# Designing a minibinder against a NIPSNAP family protein

The target is a NIPSNAP family protein from a Planctomycetota bacterium.

Target sequence: MSVVTVLAMGAMALIAGQGAKDAVTKEGKTVAKAFELRIYHTHPGRMPALEKRFIDHSNGLLEKHGMKLMGFWKPVPAPEGGDTVLIYLVEHASREAADKSWDAFRKDEAWLKARAESEKDGPIVKKVDVQWWGATPYSALR

Starting binder: QAEIRDLTVEGLEVVLVRIDGRYFLYVDLPGDVVFVHLPADLITPAAIRRIVRSAKRNNARSR

A model of the two together, with the target as the first chain:
């Protein structure tokens, strides 16, 4: 196999990641992407367990189910309760695709095991706030 | 090491997970999978049925 063939296969893997950025109806019209902002509030002292779960399990499982992770952030400055807030942004091909992705993710046995394992010493998350956003034409993320 | 059992309780698909003597329940409901920490004194079929009924009722009210 030539070096050119290997590079083309590598580029196809990168293009496959980009190929999910536009959903098209059967009429050929693009469907608007849905951006989901998730705001996690942890119990005190539980942020390390949350981050470990994201790193070791959740990120891969979210991507397995078609959810593109756009970034993770914390408040600056830290809140008065300490390190207890984490946000992340998920790109979905559409609002409908998001429902399907979450349904599959919530039932995935690997996720069920990972969540239970992470919480064997008590709950991690106090609450999750969710907001749904659409991109503007001038957004770098669209 | 996690042990997982698939059950049907009150007509719903339920997953029971045991890790290190701790028990967890996932209840598959319309639009959600509810996650419950089971207290050590509530690991009986009757208690699980009550928990599942409560989750089903709460899900219907939240929808």
């Amino acid at each position: 196999m030539s070096v050119v063939t290997v590079l083309a296969m590598g580029a196809m893997a990168l293009i496959a990641g980009q190929g999910a950025k536009d959903a098209v109806t059967k009429e050929g019209k693009t469907v608007a992407k849905a951006f989901e902002l998730r705001i996690y509030h942890t119990h005190p002292g539980r942020m390390p367990a949350l981050e470990k779960r994201f790193i070791d399990h959740s990120n891969g499982l979210l991507e397995k189910h078609g959810m593109k992770l756009m970034g993770f952030w914390k408040p600056v400055p830290a809140p008065e309760g300490g390190d207890t807030v984490l946000i992340y942004l998920v790109e979905h091909a559409s609002r409908e695709a998001a429902d399907k992705s979450w349904d599959a993710f919530r039932k995935d046995e690997a996720w069920l095991k990972a969540r239970a394992e992470s919480e064997k010493d008590g709950p991690i998350v106090k609450k999750v706030d969710v907001q749904w956003w659409g991109a503007t034409p001038y957004s770098a993320l669209r | 090491q996690a042990e997982i059992r698939d059950l049907t309780v009150e007509g719903l698909e339920v997953v029971l997970v045991r890790i290190d003597g701790r028990y967890f329940l996932y209840v598959d409901l319309p639009g959600d999978v509810v996650f419950v920490h089971l207290p050590a004194d509530l690991i009986t079929p009757a208690a699980i049925r009550r928990i599942v009924r409560s989750a089903k009722r709460n899900n219907a009210r939240s929808r």

None of these binders has been made or assayed, so every structure and binding effect is a prediction.

## Design 1: Phe24Pro/Phe35Tyr

Binder Phe24 lies against target Ala116, Glu119 and Lys120, and binder Phe35 against target Arg115, Ala116 and Glu119. What happens when they become proline and tyrosine?

Result: Predicted affinity decreases sharply, and the starting binder remains the running best. No reliable pose emerges. Proline probably disrupts strand 3, though the added hydroxyl at 35 could also contribute.

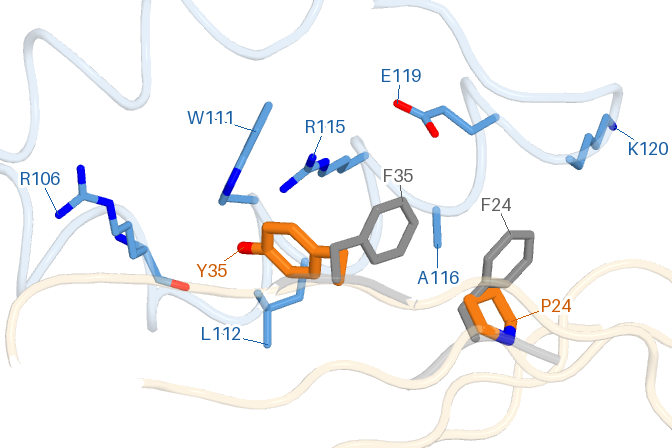
Phe24Pro/Phe35Tyr overlaid on the earlier pose near target Arg115, Ala116 and Glu119, with old side chains gray, new ones orange and target residues blue. Only one of the repeated predictions is pictured each time, with dashes for its possible hydrogen bonds; the text follows the consensus of the predictions, so the two can differ.

## Design 2: Asp32Glu

Binder Asp32, on strand 4, makes no lasting target contact. Does a longer acid matter?

Result: The ranking hardly changes, and the swap is set aside. Glutamate keeps the charge and likewise finds no steady partner.

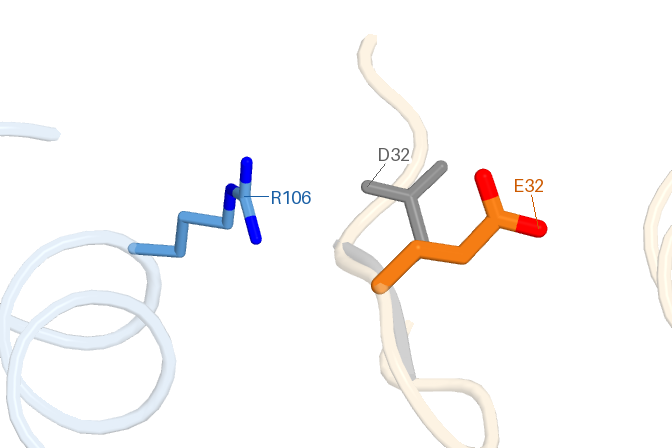
Asp32Glu near target Arg106.

## Design 3: Ile4Tyr

On binder strand 1, Ile4 rests against target Glu109 and Lys113. How does tyrosine fare there?

Result: The predicted loss is large, and the binder cannot be confidently placed. The ring may be too bulky to sit against the target helix.

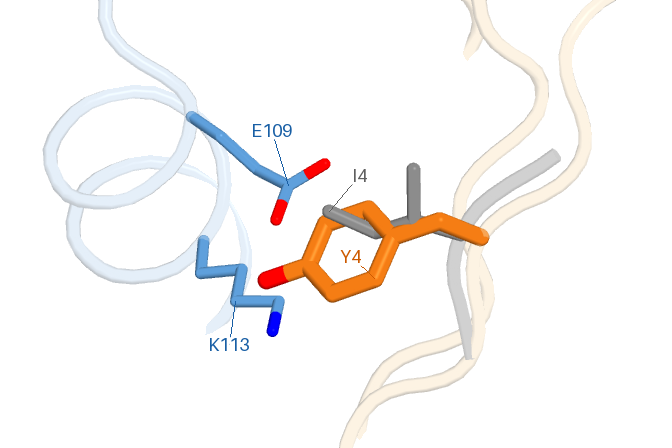
Ile4Tyr overlaid on the earlier pose, with target Glu109 and Lys113.

## Design 4: Ile19Arg

Binder Ile19, on strand 2, touches target Ala116 and Glu117. What does arginine do beside that acid?

Result: This design ranks far lower, with no dependable pose. Fitting a long, charged chain against alanine may cost more than any salt bridge could repay.

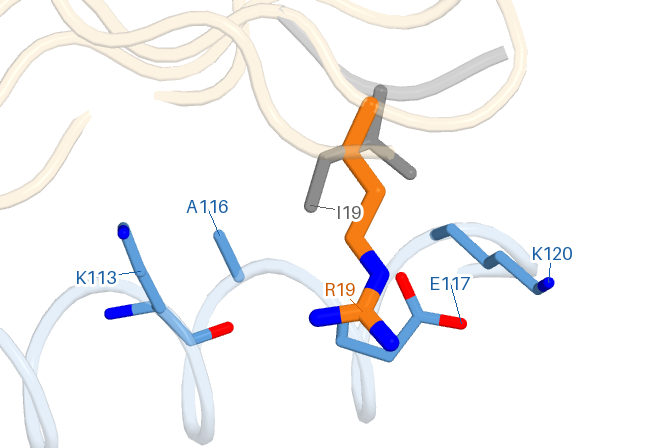
Ile19Arg overlaid on the earlier pose, with target Ala116 and Glu117.

## Design 5: Ile19Val

What if the same isoleucine, against target Ala116 and Glu117, becomes valine?

Result: Predicted affinity increases, making this the running best. Valine keeps both contacts with one carbon fewer, suggesting that a compact nonpolar group fits more comfortably.

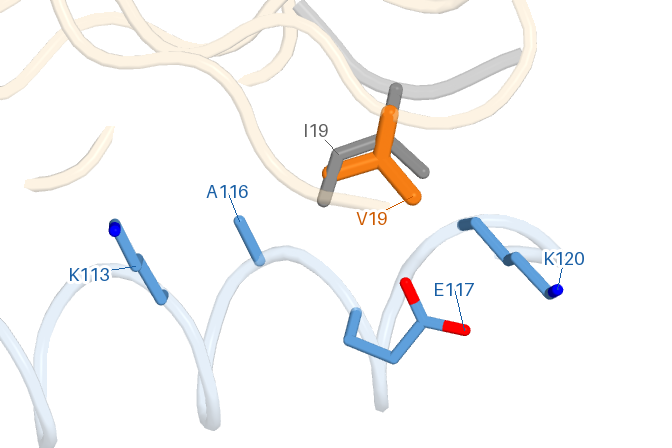
Ile19Val beside target Ala116 and Glu117.

## Design 6: Val33Ser/His37Trp

Binder Val33 touches target Arg106, while binder His37 hydrogen-bonds to target Glu119 and meets Gly122 and Pro123. What follows from serine at 33 and tryptophan at 37?

Result: The pair is predicted to destabilize the complex greatly, leaving its arrangement uncertain. Lost nonpolar contact at 33 or crowding at 37 could be responsible.

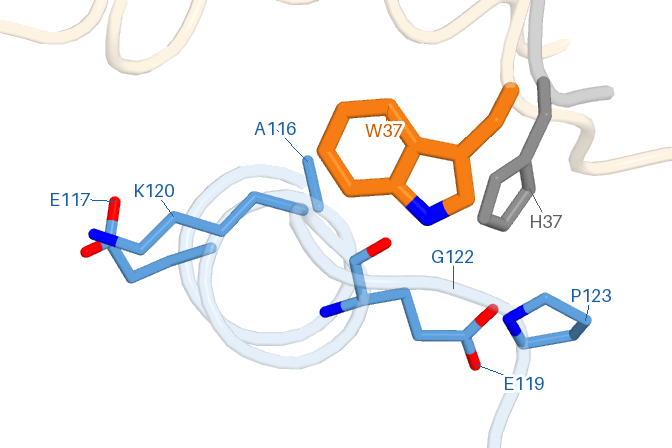
His37Trp overlaid on the earlier pose, with target Glu119, Gly122 and Pro123.

## Design 7: Val19Tyr/Tyr26Asn

Binder Val19 contacts target Ala116 and Glu117. Binder Tyr26 leans on target Leu112 and hydrogen-bonds to its backbone. What comes of adding one ring and removing another?

Result: The predicted effect is strongly negative, with no trustworthy pose. Tyrosine may crowd position 19, and asparagine may fall short of the leucine; their effects cannot be separated.

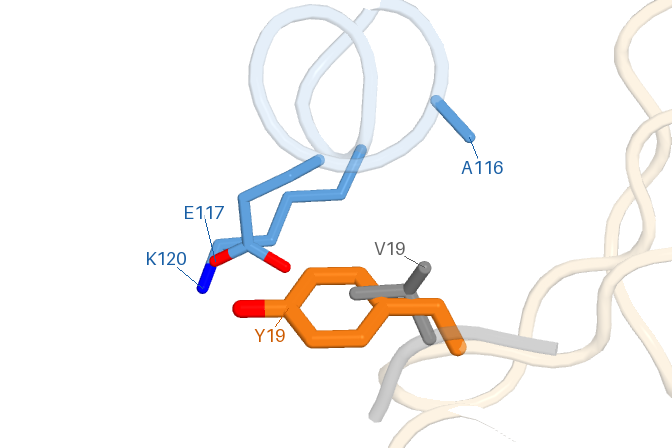
Val19Tyr overlaid on the earlier pose, with target Ala116, Glu117 and Lys120.

## Design 8: Val15Ile/Val19Ile

Binder Val15 touches target Leu112, and binder Val19 touches target Ala116 and Glu117. What does one more carbon on each do?

Result: Predicted affinity decreases steeply, and no clear pose forms. Only Val15Ile distinguishes this design from the starting binder, which suggests little spare room at 15.

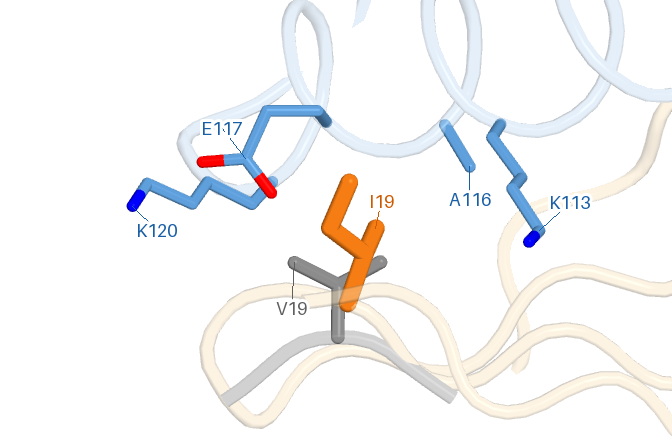
Val19Ile overlaid on the earlier pose, with target Ala116 and Glu117.

## Design 9: Asp6Arg/Asp32Glu

Binder Asp6 has no steady contact, though it lies near target Glu109 in the starting complex. Binder Asp32 grazes target Arg106. What if the first reverses charge and the second lengthens?

Result: There is a predicted gain, and both swaps are carried forward. Binder Arg6 forms a salt bridge with target Glu109, binder Ile4 reaches target Leu112, and binder Glu32 has no steady partner. Since Asp32Glu alone changes little in design 2, the charge reversal probably explains the gain.

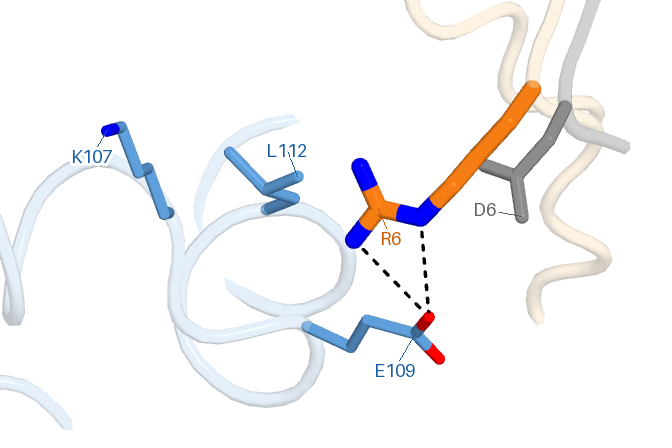
Asp6Arg with target Lys107, Glu109 and Leu112.

## Design 10: Val15Gln

Binder Val15, on strand 2, sits against target Leu112. How does glutamine compare?

Result: It ranks far lower and yields no reliable pose. A longer, polar side chain seems ill suited to this tight, nonpolar spot.

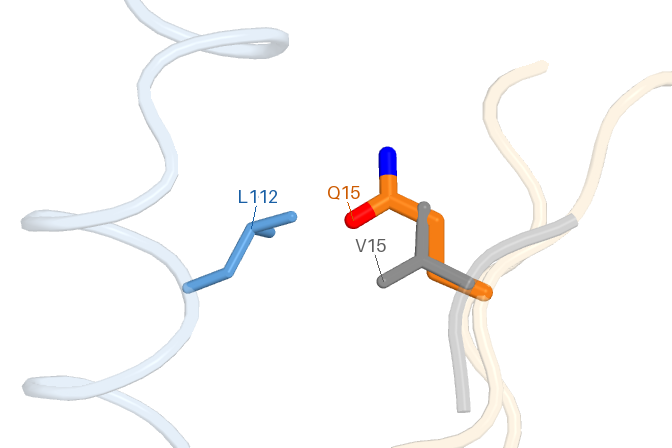
Val15Gln overlaid on the earlier pose, with target Leu112.

## Design 11: Asp28Phe

In the running best, Asp28 on strand 3 only brushes target Lys107. What happens when an aromatic ring replaces the acid?

Result: Predicted affinity increases greatly, and the swap is kept. Binder Phe28 settles against target Lys107 and Leu112, probably burying the leucine and the lysine's hydrocarbon stem. Even a charged residue offers nonpolar surface.

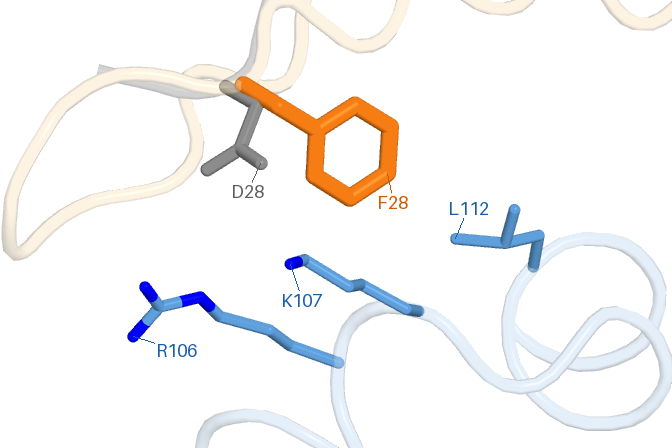
Asp28Phe with target Arg106, Lys107 and Leu112.

## Design 12: Ile4Leu

Binder Ile4 meets target Glu109 and Lys113. Does moving its branch point matter?

Result: The predicted effect is about neutral, so isoleucine stays. Leucine holds both contacts and adds target Leu112; either isomer apparently fills the space.

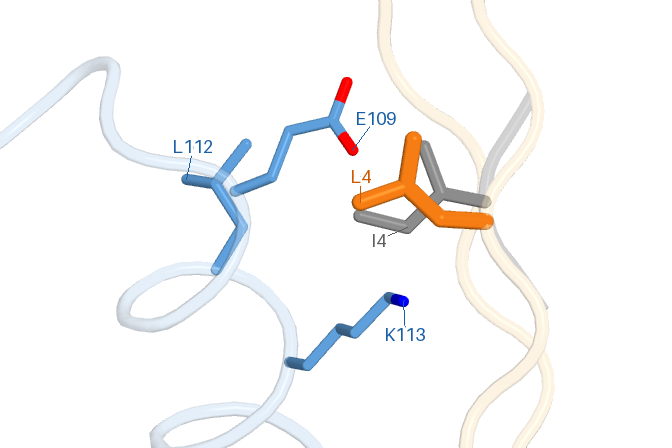
Ile4Leu with target Glu109, Leu112 and Lys113.

## Design 13: Val17Tyr

Binder Val17, on strand 2, faces target Ala116. What does tyrosine bring?

Result: It brings a large predicted loss. The ring touches target Lys113 and Ala116, but binder Ala2 loses target Lys113 and binder Tyr26 loses target Arg115. Its bulk may hold the sheet away from the helix.

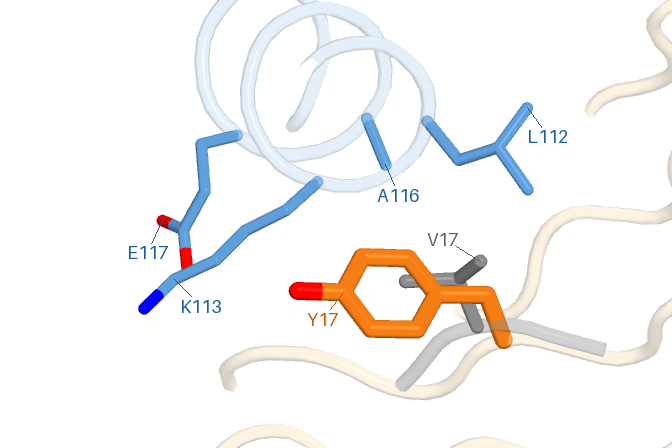
Val17Tyr with target Lys113 and Ala116.

## Design 14: Glu32Arg

Binder Glu32 has no regular partner on the target. Does its charge matter?

Result: With arginine, the design ranks lower. The new side chain skims target Arg106, so repulsion is plausible, a cost that neither acid would pay.

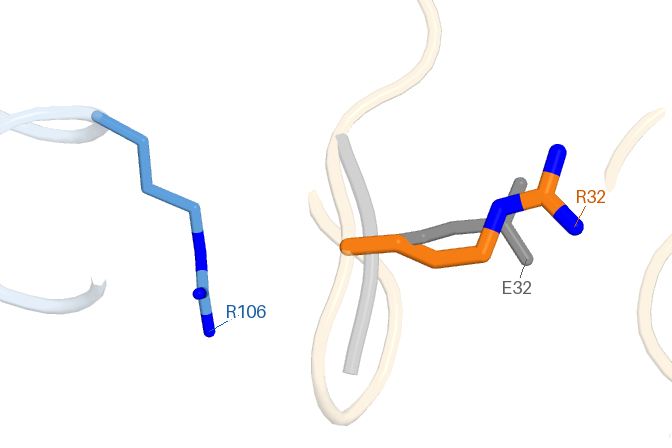
Glu32Arg near target Arg106.

## Design 15: Leu12Val/Phe24Thr/Ile48Val

Binder Phe24 covers target Ala116, Glu119 and Lys120, whereas binder Leu12 on strand 2 and Ile48 in the helix lack steady target contacts. What if all three shrink?

Result: Predicted affinity decreases sharply. Binder Thr24 reaches only target Ala116, and neither new valine engages the target. Binder Val17 gains target Leu112 and Lys113, but binder Val19 and His37 lose contacts with the target's loop. The missing ring is the likeliest cause, though it is not isolated.

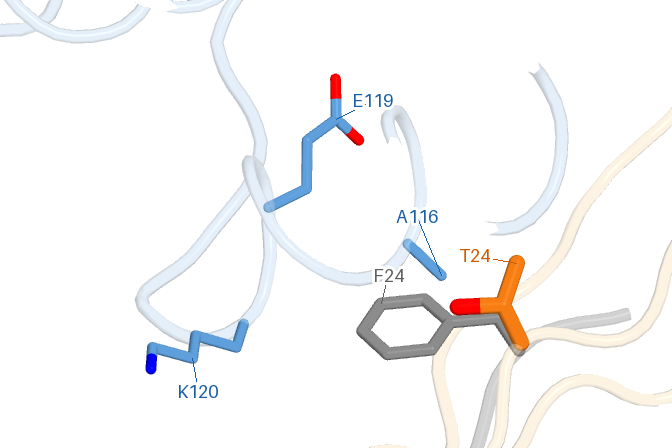
Phe24Thr with target Ala116, Glu119 and Lys120.

## Design 16: Arg22Ile/Val33Leu

Binder Arg22 lies along target Lys120 and hydrogen-bonds to its backbone; binder Val33 touches target Arg106. How do isoleucine and leucine serve?

Result: The predicted effect is negative. Both keep their neighbors, but the backbone hydrogen bond disappears. Binder Asp20 and Phe28 gain contacts, while binder Phe24 loses target Lys120 and binder His37 loses target Glu119. The lost hydrogen bonds may outweigh the new packing.

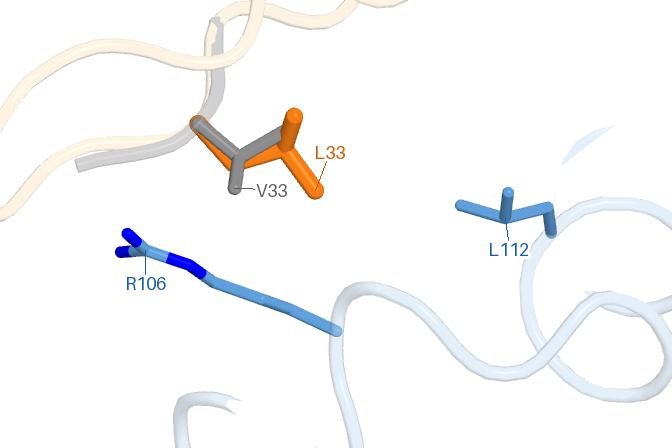
Val33Leu with target Arg106 and Leu112.

## Design 17: Val33Glu/His37Arg/Asn59Tyr

Binder Val33 meets target Arg106, binder His37 hydrogen-bonds to target Glu119, and Asn59 in the binder's helix has no steady target contact. What do an acid, a base and a ring do in their respective places?

Result: Together they are predicted to stabilize the complex, and all three join the running best. Binder Glu33 forms salt bridges with target Arg106 and Arg115, while binder Arg37 and Tyr59 make no lasting contact. Binder Glu13 also pairs with target Lys107, and binder Phe28 reaches target Arg106. The salt bridges probably help, though no swap is tested alone.

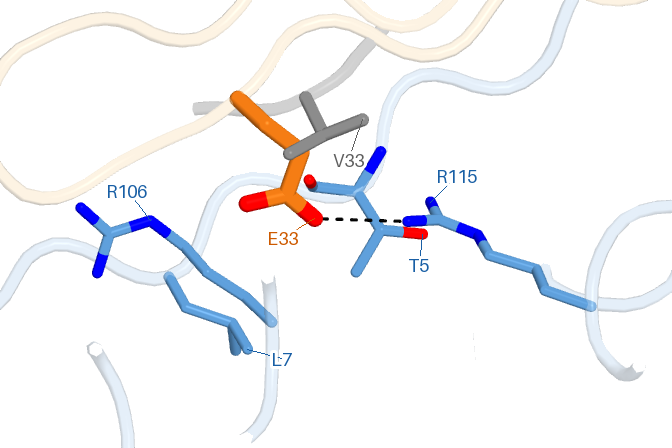
Val33Glu with target Arg106 and Arg115.

## Design 18: Arg22Asp/Phe35Val

Binder Arg22 holds the backbone of target Lys120, and binder Phe35 covers target Arg115, Ala116 and Glu119. What changes with aspartate and valine?

Result: The design ranks lower, and the pose shifts. Binder Asp22 has no steady contact, and binder Val35 only grazes target Arg115 and residues 5 to 7. Binder Arg37 gains hydrogen bonds to the target backbone, but binder Asp20 loses its salt bridge to target Lys120. Either swap may remove an anchor.

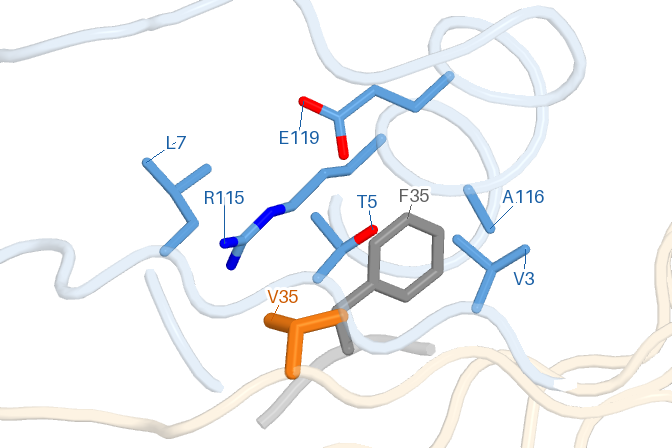
Phe35Val with target Thr5, Leu7, Arg115 and Glu119.

## Design 19: Glu33Lys

Binder Glu33 pairs with target Arg106 and Arg115. What does lysine do there?

Result: The predicted loss is large. Both salt bridges vanish, and lysine merely brushes target Arg106, Trp111 and Leu112. Binder Tyr26 and Phe35 also lose contacts. Repulsion from the arginines likely loosens the surrounding interface.

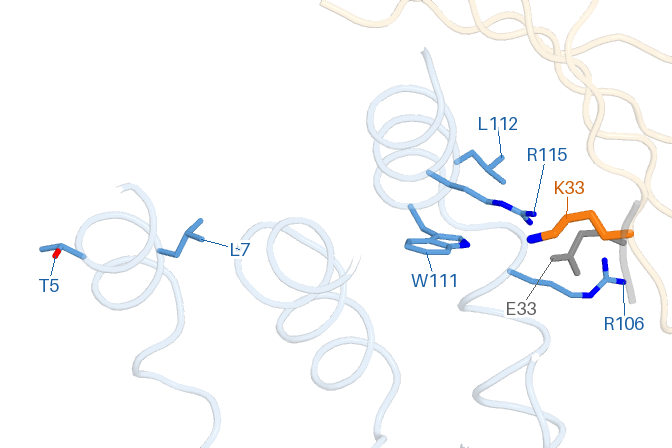
Glu33Lys with target Arg106, Trp111, Leu112 and Arg115.

## Asp6Arg/Ile19Val/Asp28Phe/Asp32Glu/Val33Glu/His37Arg/Asn59Tyr

Design 17, carrying these swaps, is the overall best. It ranks far higher than the starting binder, and its interface is predicted with confidence.

Final binder: QAEIRRLTVEGLEVVLVRVDGRYFLYVFLPGEEVFVRLPADLITPAAIRRIVRSAKRNYARSR

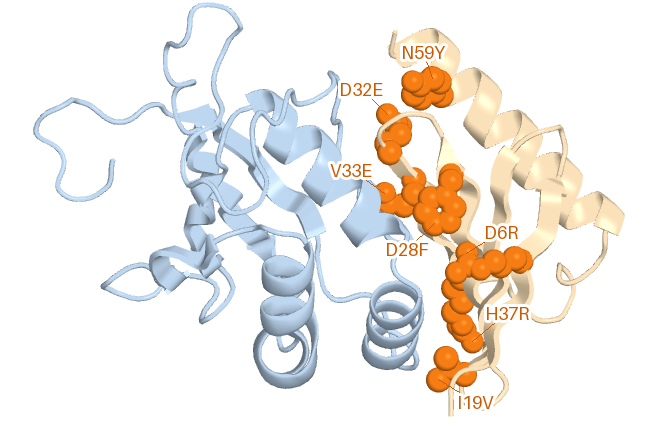
The final complex, with the target pale blue, the binder pale orange and side chains that differ from the start as orange spheres.

## What does this target want from a binder?

The predictions favor a sheet laid along the target helix from Arg106 to Glu119. At its center, they prefer valines at binder positions 15, 17 and 19, against target Leu112 and Ala116, with isoleucine or leucine at 4.

They also favor aromatic rings at binder positions 24, 26, 28 and 35, covering those nonpolar residues and the stems of nearby charged ones. The evidence is clearest for Phe28, since the others change only alongside further swaps.

Around this core, the models favor complementary charges: glutamate at binder 33 for target Arg106 and Arg115, and arginine at 22 for the backbone of target Lys120. Binder Glu13 and Asp20 add salt bridges but are never varied. Arginine at 6 appears helpful, although its bridge to target Glu109 is not among the final contacts.

The predictions argue against enlarging the strand 2 valines, placing a ring at 4, stripping the aromatic rings, or putting positive charge at 32 or 33 near the target's arginines.